Designing an antibody Fv against a carrier domain-containing protein from Bacteroidota

The target is a carrier domain-containing protein from Bacteroidota, possibly a single domain of it: MSALANIQGRIREIVIDVLQADGELVELTNETPFFGTEDHPGVIQDSLAILEIASRLAEEFGLMPSDLGEEAFQNLDTLSEQVARKVQENALAVV

The starting Fv, with residues numbered sequentially along each chain: VH: QVQLQQSGGGLVQPGGSMKIFCAASGFLFEDYYLDWVRQSPEKGLEWVAEINIKKYYYETYYAESVKGRFTITRDDSKSRMSLQMNSLRAEDTGIYYCSGEKDDDEYWGQGTTVTVSS VL: DIQLTQTPLSLPVSLGDQASISCRSSQSLLFQDGVTLLHWYLQKPGQSPKLLIYKASNRASGVPDRFSGSGSGTDFTLKISSVEAEDLGVYFCSQNVKSETFGGGTKLEIK

All structures and effects described here come from a structural model, so they are plausible predictions that no measurement has confirmed.

1. The first step changes light-chain phenylalanine 31 to valine. In the starting design, which serves as the template, this CDR-L1 ring lies against the target's Ala3, Ile7, Ala84, Val87 and Gln88. Predicted binding is much weaker, and the substitution is dropped. The model finds no reliable arrangement for the complex. Phenylalanine spans a mostly nonpolar patch formed by helices near the two ends of the target, and valine, though also hydrophobic, is probably too short to cover it.

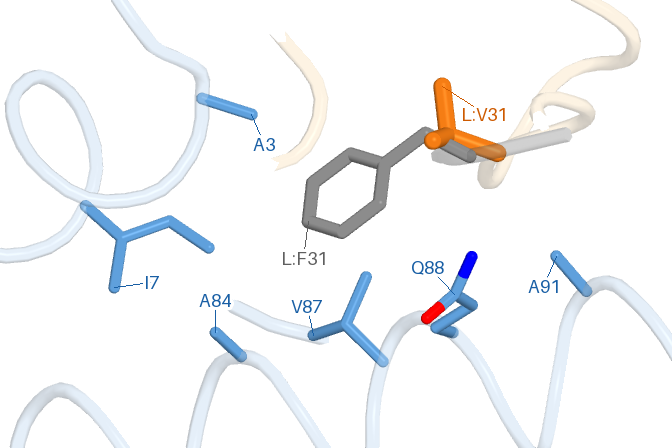
Light-chain phenylalanine 31 to valine, laid onto the template's pose, with the old side chain in gray, the new one in orange, and target Ala3, Ile7, Ala84, Val87, Gln88 and Ala91 in blue. Throughout, dashed lines are the polar contacts of just the one model drawn; the discussion ignores those that don't recur across predictions.

2. Heavy-chain aspartate 105 to leucine alters a CDR-H3 residue that has no lasting contact with the target. The substitution is predicted to be neutral, and the template keeps aspartate. Leucine does not engage the target either. Even a swap from charged to hydrophobic can apparently matter little when the side chain has no partner across the interface.

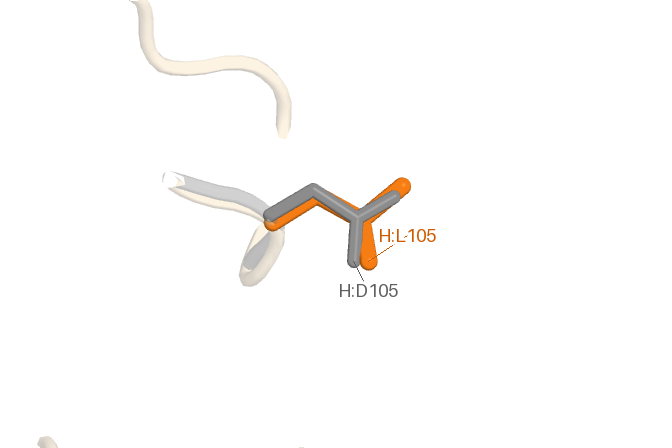
Heavy-chain aspartate 105 to leucine, with no target residue near enough to draw.

3. Next comes light-chain leucine 30 to tyrosine. The leucine rests on target Ala91, Leu92 and Val95, while its backbone hydrogen-bonds to Gln88. Predicted affinity is lower, so leucine stays. The variant has no dependable docking geometry. A branched aliphatic side chain suits these nonpolar neighbors, and a longer, rigid ring with a polar tip may fit them less well.

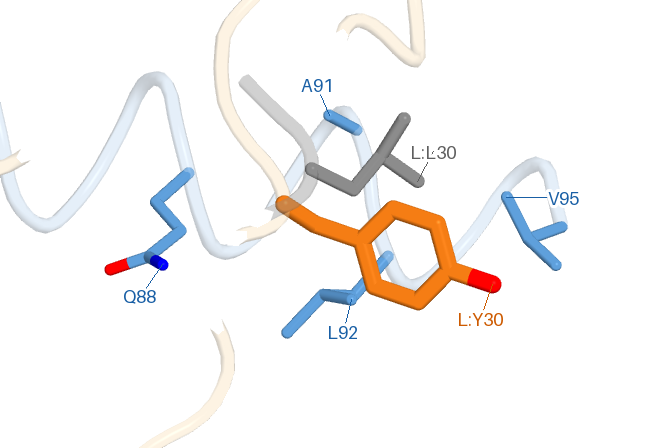
Light-chain leucine 30 to tyrosine, beside target Gln88, Ala91, Leu92 and Val95.

4. Light-chain serine 99 to asparagine changes a CDR-L3 residue that only grazes target Ser2. This is predicted to be harmless but brings no gain, and it is not carried forward. Asparagine makes no consistent contact with the target, and light-chain Leu30 loses touch with target Val95. Neither of these peripheral contacts seems to contribute much.

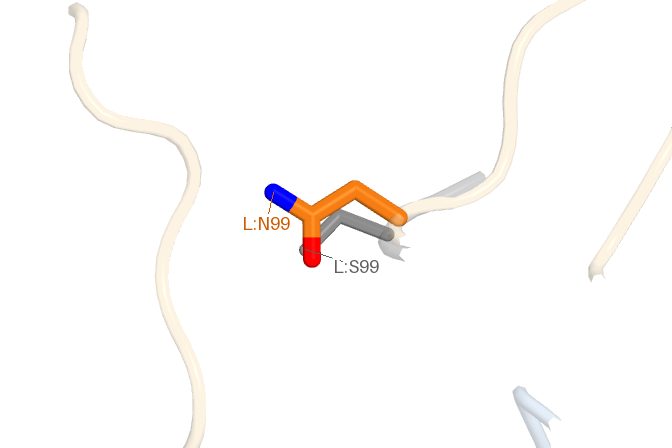
Light-chain serine 99 to asparagine, with no target residue within drawing range.

5. The same position, on the fringe of target Ser2, now goes from light-chain serine 99 to glutamate. The substitution is expected to reduce affinity, and the template is unchanged. The model cannot settle on a placement for this variant, and the contacts do not explain why. Since asparagine is tolerated, the negative charge or extra length of glutamate may be responsible.

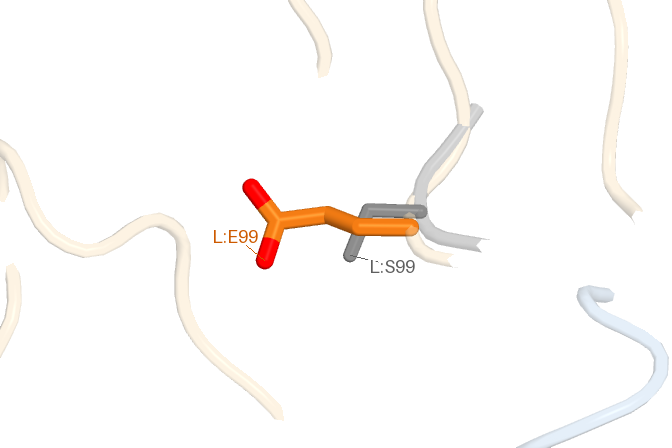
Light-chain serine 99 to glutamate, shown without target residues because none lies close enough.

6. In CDR-H2, the step is heavy-chain lysine 55 to tryptophan. The lysine brushes against target Glu13. This substitution is predicted to be highly deleterious and is discarded. No convincing complex emerges. A flexible, positively charged side chain can help near a carboxylate even with little direct contact, and tryptophan probably gives up that attraction while adding bulk that is hard to accommodate.

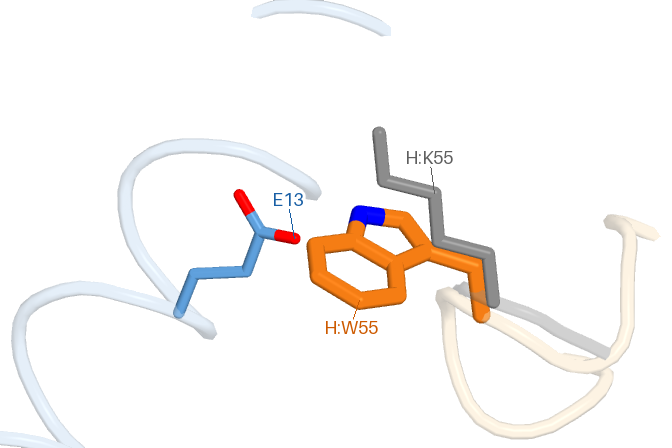
Heavy-chain lysine 55 to tryptophan, placed on the template's pose next to target Glu13.

7. Heavy-chain glutamate 59 to tyrosine, also in CDR-H2, replaces a residue that forms a salt bridge with target Arg12 and lies against both Arg12 and Asn30. Predicted affinity is far lower, and glutamate is retained. The variant's position on the target is uncertain. Aromatic rings can stack on arginine, but tyrosine cannot supply the opposite charge, which is likely what this site needs.

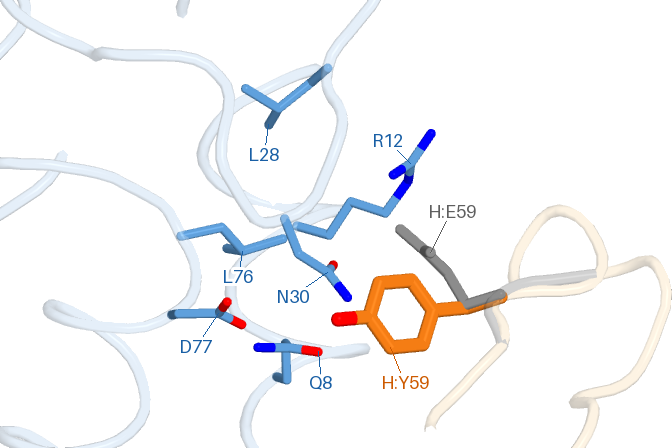
Heavy-chain glutamate 59 to tyrosine, overlaid on the template's pose among target Gln8, Arg12, Leu28, Asn30, Leu76 and Asp77.

8. Light-chain valine 97 to isoleucine adds one carbon to a CDR-L3 residue in light contact with target Ser2, Ala3, Leu4 and Gln88. Predicted binding is stronger, and this variant becomes the template. The backbone of Ile97 now hydrogen-bonds to the backbone of Ala3 and Leu4. Its neighbor, light-chain Lys98, gains a backbone hydrogen bond to target Ser2, packing against Leu4 and a salt bridge with Glu81. The new side chain cannot make those bonds itself, so it probably acts by seating the loop more snugly along the target's N-terminus.

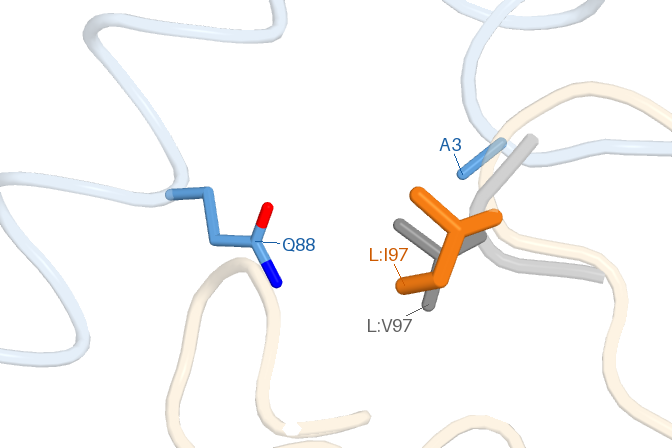
Light-chain valine 97 to isoleucine, with target Ala3 and Gln88.

9. On the Ile97 template, the step is light-chain phenylalanine 31 to serine. The ring still covers target Ala3, Ile7, Ala84, Val87 and Gln88. The substitution is predicted to be very harmful and is set aside. As with valine, the model gives no trustworthy complex. One replacement is hydrophobic and the other polar, but both are small, which suggests that the patch needs the broad surface of the ring.

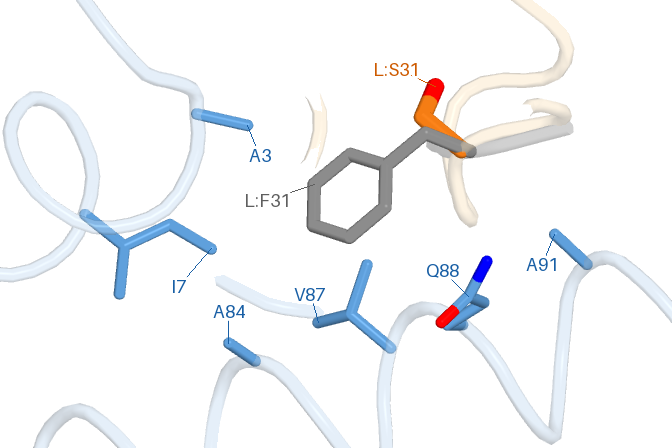
Light-chain phenylalanine 31 to serine, set on the template's pose with target Ala3, Ile7, Ala84, Val87, Gln88 and Ala91.

10. Light-chain leucine 30 to glutamate puts a charge where the template contacts target Ala91 and Leu92 and makes a backbone hydrogen bond to Gln88. Predicted affinity falls sharply, so leucine remains. Glutamate only skims Gln88 and Ala91, and the hydrogen bond is gone. Light-chain Phe31 also loses its packing on target Ala84 and Gln88, and heavy-chain Asn52 loses contact with target Met1. A carboxylate is costly to strip of water against a nonpolar surface, and it appears to loosen the adjoining part of CDR-L1 too. Together with the tyrosine result, this points to a preference for an aliphatic residue.

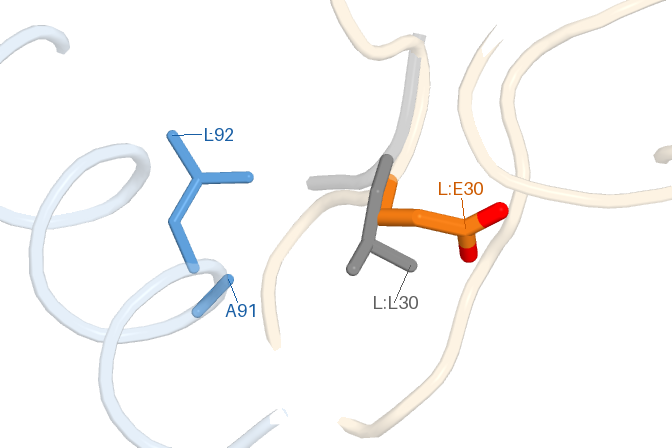
Light-chain leucine 30 to glutamate, near target Ala91 and Leu92.

11. Light-chain isoleucine 97 to lysine changes the residue whose backbone pairs with target Ala3 and Leu4. This is expected to reduce affinity greatly, and isoleucine is kept. The model no longer docks the Fv with any certainty. Lysine has the same backbone atoms, but its long, charged side chain probably fails to hold the loop in place as a compact, branched, hydrophobic one does.

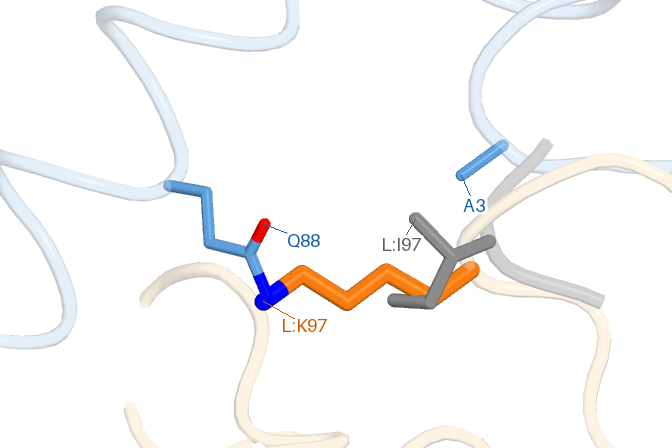
Light-chain isoleucine 97 to lysine, superimposed on the template's pose beside target Ala3 and Gln88.

12. Back in CDR-L1, light-chain serine 28 to glycine removes the side chain from a residue that hydrogen-bonds to target Gln88 through its backbone. Predicted binding is weaker, and the template keeps serine. Glycine preserves the hydrogen bond, and the only contact lost is between heavy-chain Asn52 and target Met1. The local contacts therefore offer no explanation, although glycine may make the loop more flexible and costlier to order.

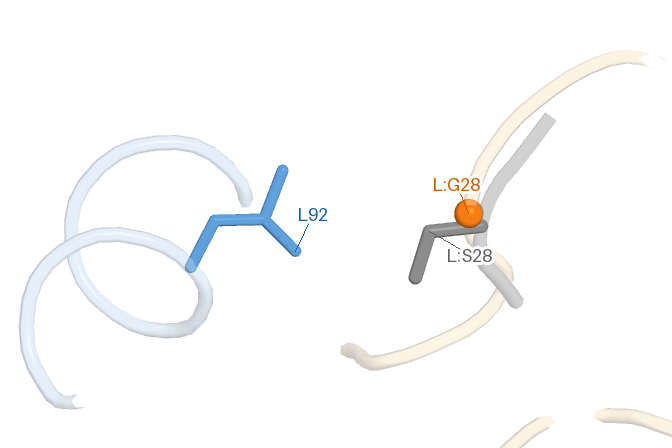
Light-chain serine 28 to glycine, with target Leu92.

13. Light-chain glutamine 32 to glutamate exchanges an amide for a carboxylate in a CDR-L1 side chain that leans on target Val87. The substitution is predicted to be strongly beneficial, and the variant becomes the template. Glu32 keeps the Val87 contact and adds a salt bridge with target Arg10. The two side chains have nearly the same shape, so the new charge pair is the likely cause. Heavy-chain Asn52 again loses contact with target Met1, which suggests that this contact is dispensable.

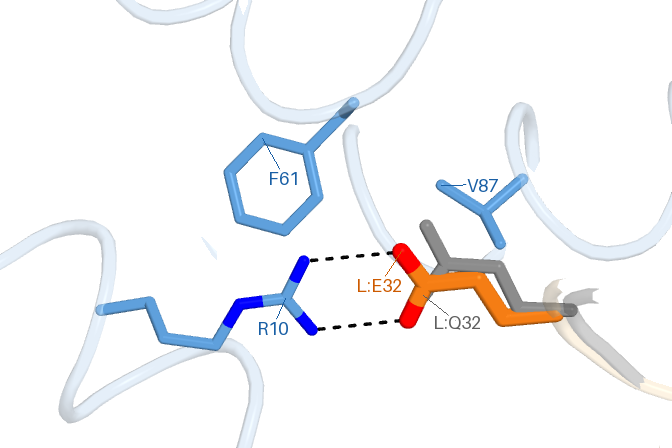
Light-chain glutamine 32 to glutamate, surrounded by target Arg10, Phe61 and Val87.

14. Light-chain glutamate 32 to methionine puts a nonpolar side chain in place of the one that pairs with target Arg10 and touches Val87. Predicted affinity is much lower, and Glu32 stays. Methionine packs against target Phe61 as well as Val87, but the salt bridge disappears. The extra hydrophobic contact seems a poor trade for the charge pair.

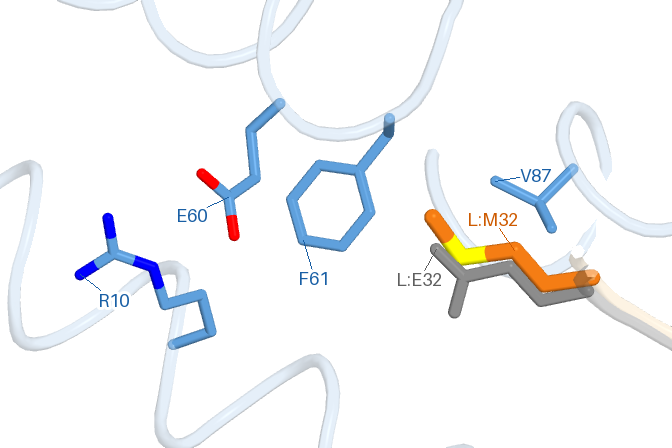
Light-chain glutamate 32 to methionine, with target Arg10, Glu60, Phe61 and Val87.

15. Light-chain glutamate 32 to arginine reverses the charge of the residue that meets target Arg10 and Val87. The substitution is predicted to be severely deleterious and is not adopted. No well-defined complex results. Arginine presumably repels Arg10 and may also crowd the site. Of the four residues tried here, the model clearly prefers the only acidic one.

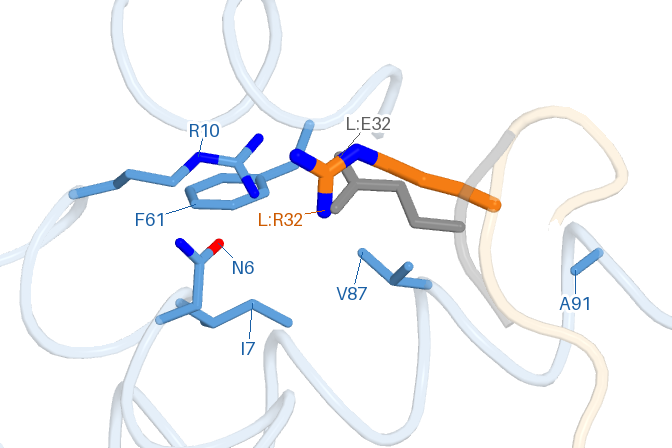
Light-chain glutamate 32 to arginine, laid onto the template's pose among target Asn6, Ile7, Arg10, Phe61, Val87 and Ala91.

16. Light-chain isoleucine 97 to valine restores the starting residue, now with Glu32 present. The isoleucine makes backbone hydrogen bonds with target Ala3 and Leu4. The reversal is expected to reduce affinity, so the template keeps Ile97. Valine has only glancing contact with Ala3, Leu4 and Gln88, and light-chain Lys98 loses its interactions with target Ser2, Leu4 and Glu81. This mirrors step 8 and supports the idea that isoleucine positions the loop, with or without the Arg10 salt bridge.

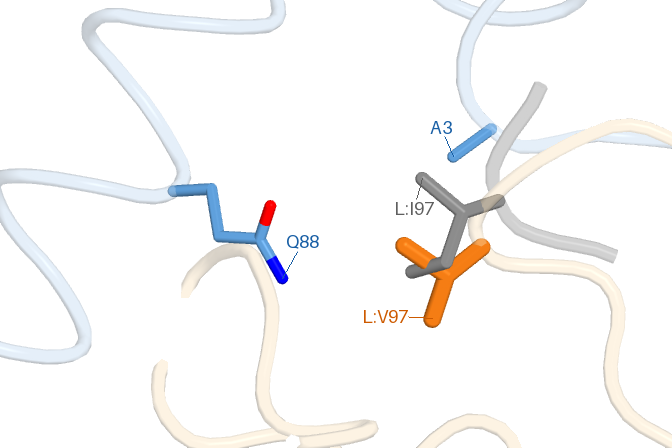
Light-chain isoleucine 97 to valine, alongside target Ala3 and Gln88.

The best design is the template from step 13, which carries light-chain valine 97 to isoleucine and glutamine 32 to glutamate. Its interface is confidently modelled, and its predicted binding is much stronger than that of the starting Fv.

Its sequence is: VH: QVQLQQSGGGLVQPGGSMKIFCAASGFLFEDYYLDWVRQSPEKGLEWVAEINIKKYYYETYYAESVKGRFTITRDDSKSRMSLQMNSLRAEDTGIYYCSGEKDDDEYWGQGTTVTVSS VL: DIQLTQTPLSLPVSLGDQASISCRSSQSLLFEDGVTLLHWYLQKPGQSPKLLIYKASNRASGVPDRFSGSGSGTDFTLKISSVEAEDLGVYFCSQNIKSETFGGGTKLEIK

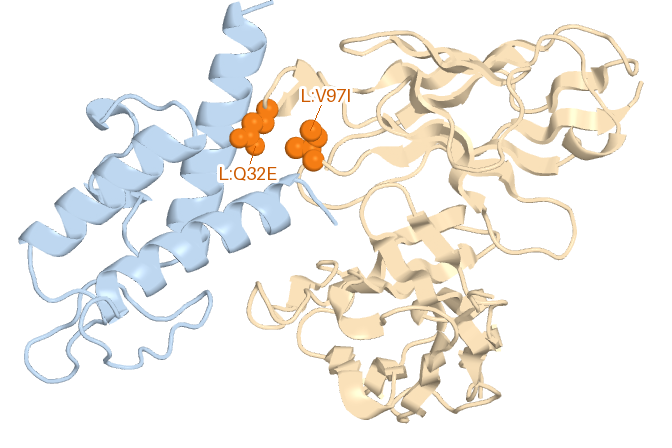
The whole final complex, with the target in pale blue, the Fv in pale orange, and the side chains that differ from the start as orange spheres.

Against this target, the predictions favor acidic partners for the helical arginines: light-chain Glu32 for Arg10 and heavy-chain Glu59 for Arg12. Near target Glu13, they favor keeping the flexible, basic heavy-chain Lys55. The nonpolar surface calls for a large aromatic ring at light-chain 31, over target Ala3, Ile7, Ala84 and Val87, and for leucine at light-chain 30, against target Ala91 and Leu92. Along the target's N-terminus, isoleucine at light-chain 97 is preferred, apparently because it supports backbone pairing and brings light-chain Lys98 to target Glu81.

Other modelled contacts go untested. Heavy-chain Tyr33, Glu50 and Glu101 and light-chain Asn96 gather around target Met1, while heavy-chain Tyr56, Tyr57 and Tyr61 line the target's first helix.

In the light chain, the predictions argue against small residues at 31, tyrosine or glutamate at 30, neutral or positive residues at 32, lysine at 97, glycine at 28 and glutamate at 99. In the heavy chain, they argue against the aromatic replacements tried at 55 and 59. Leucine at heavy-chain 105 and asparagine at light-chain 99, both out of steady contact with the target, are predicted to make little difference.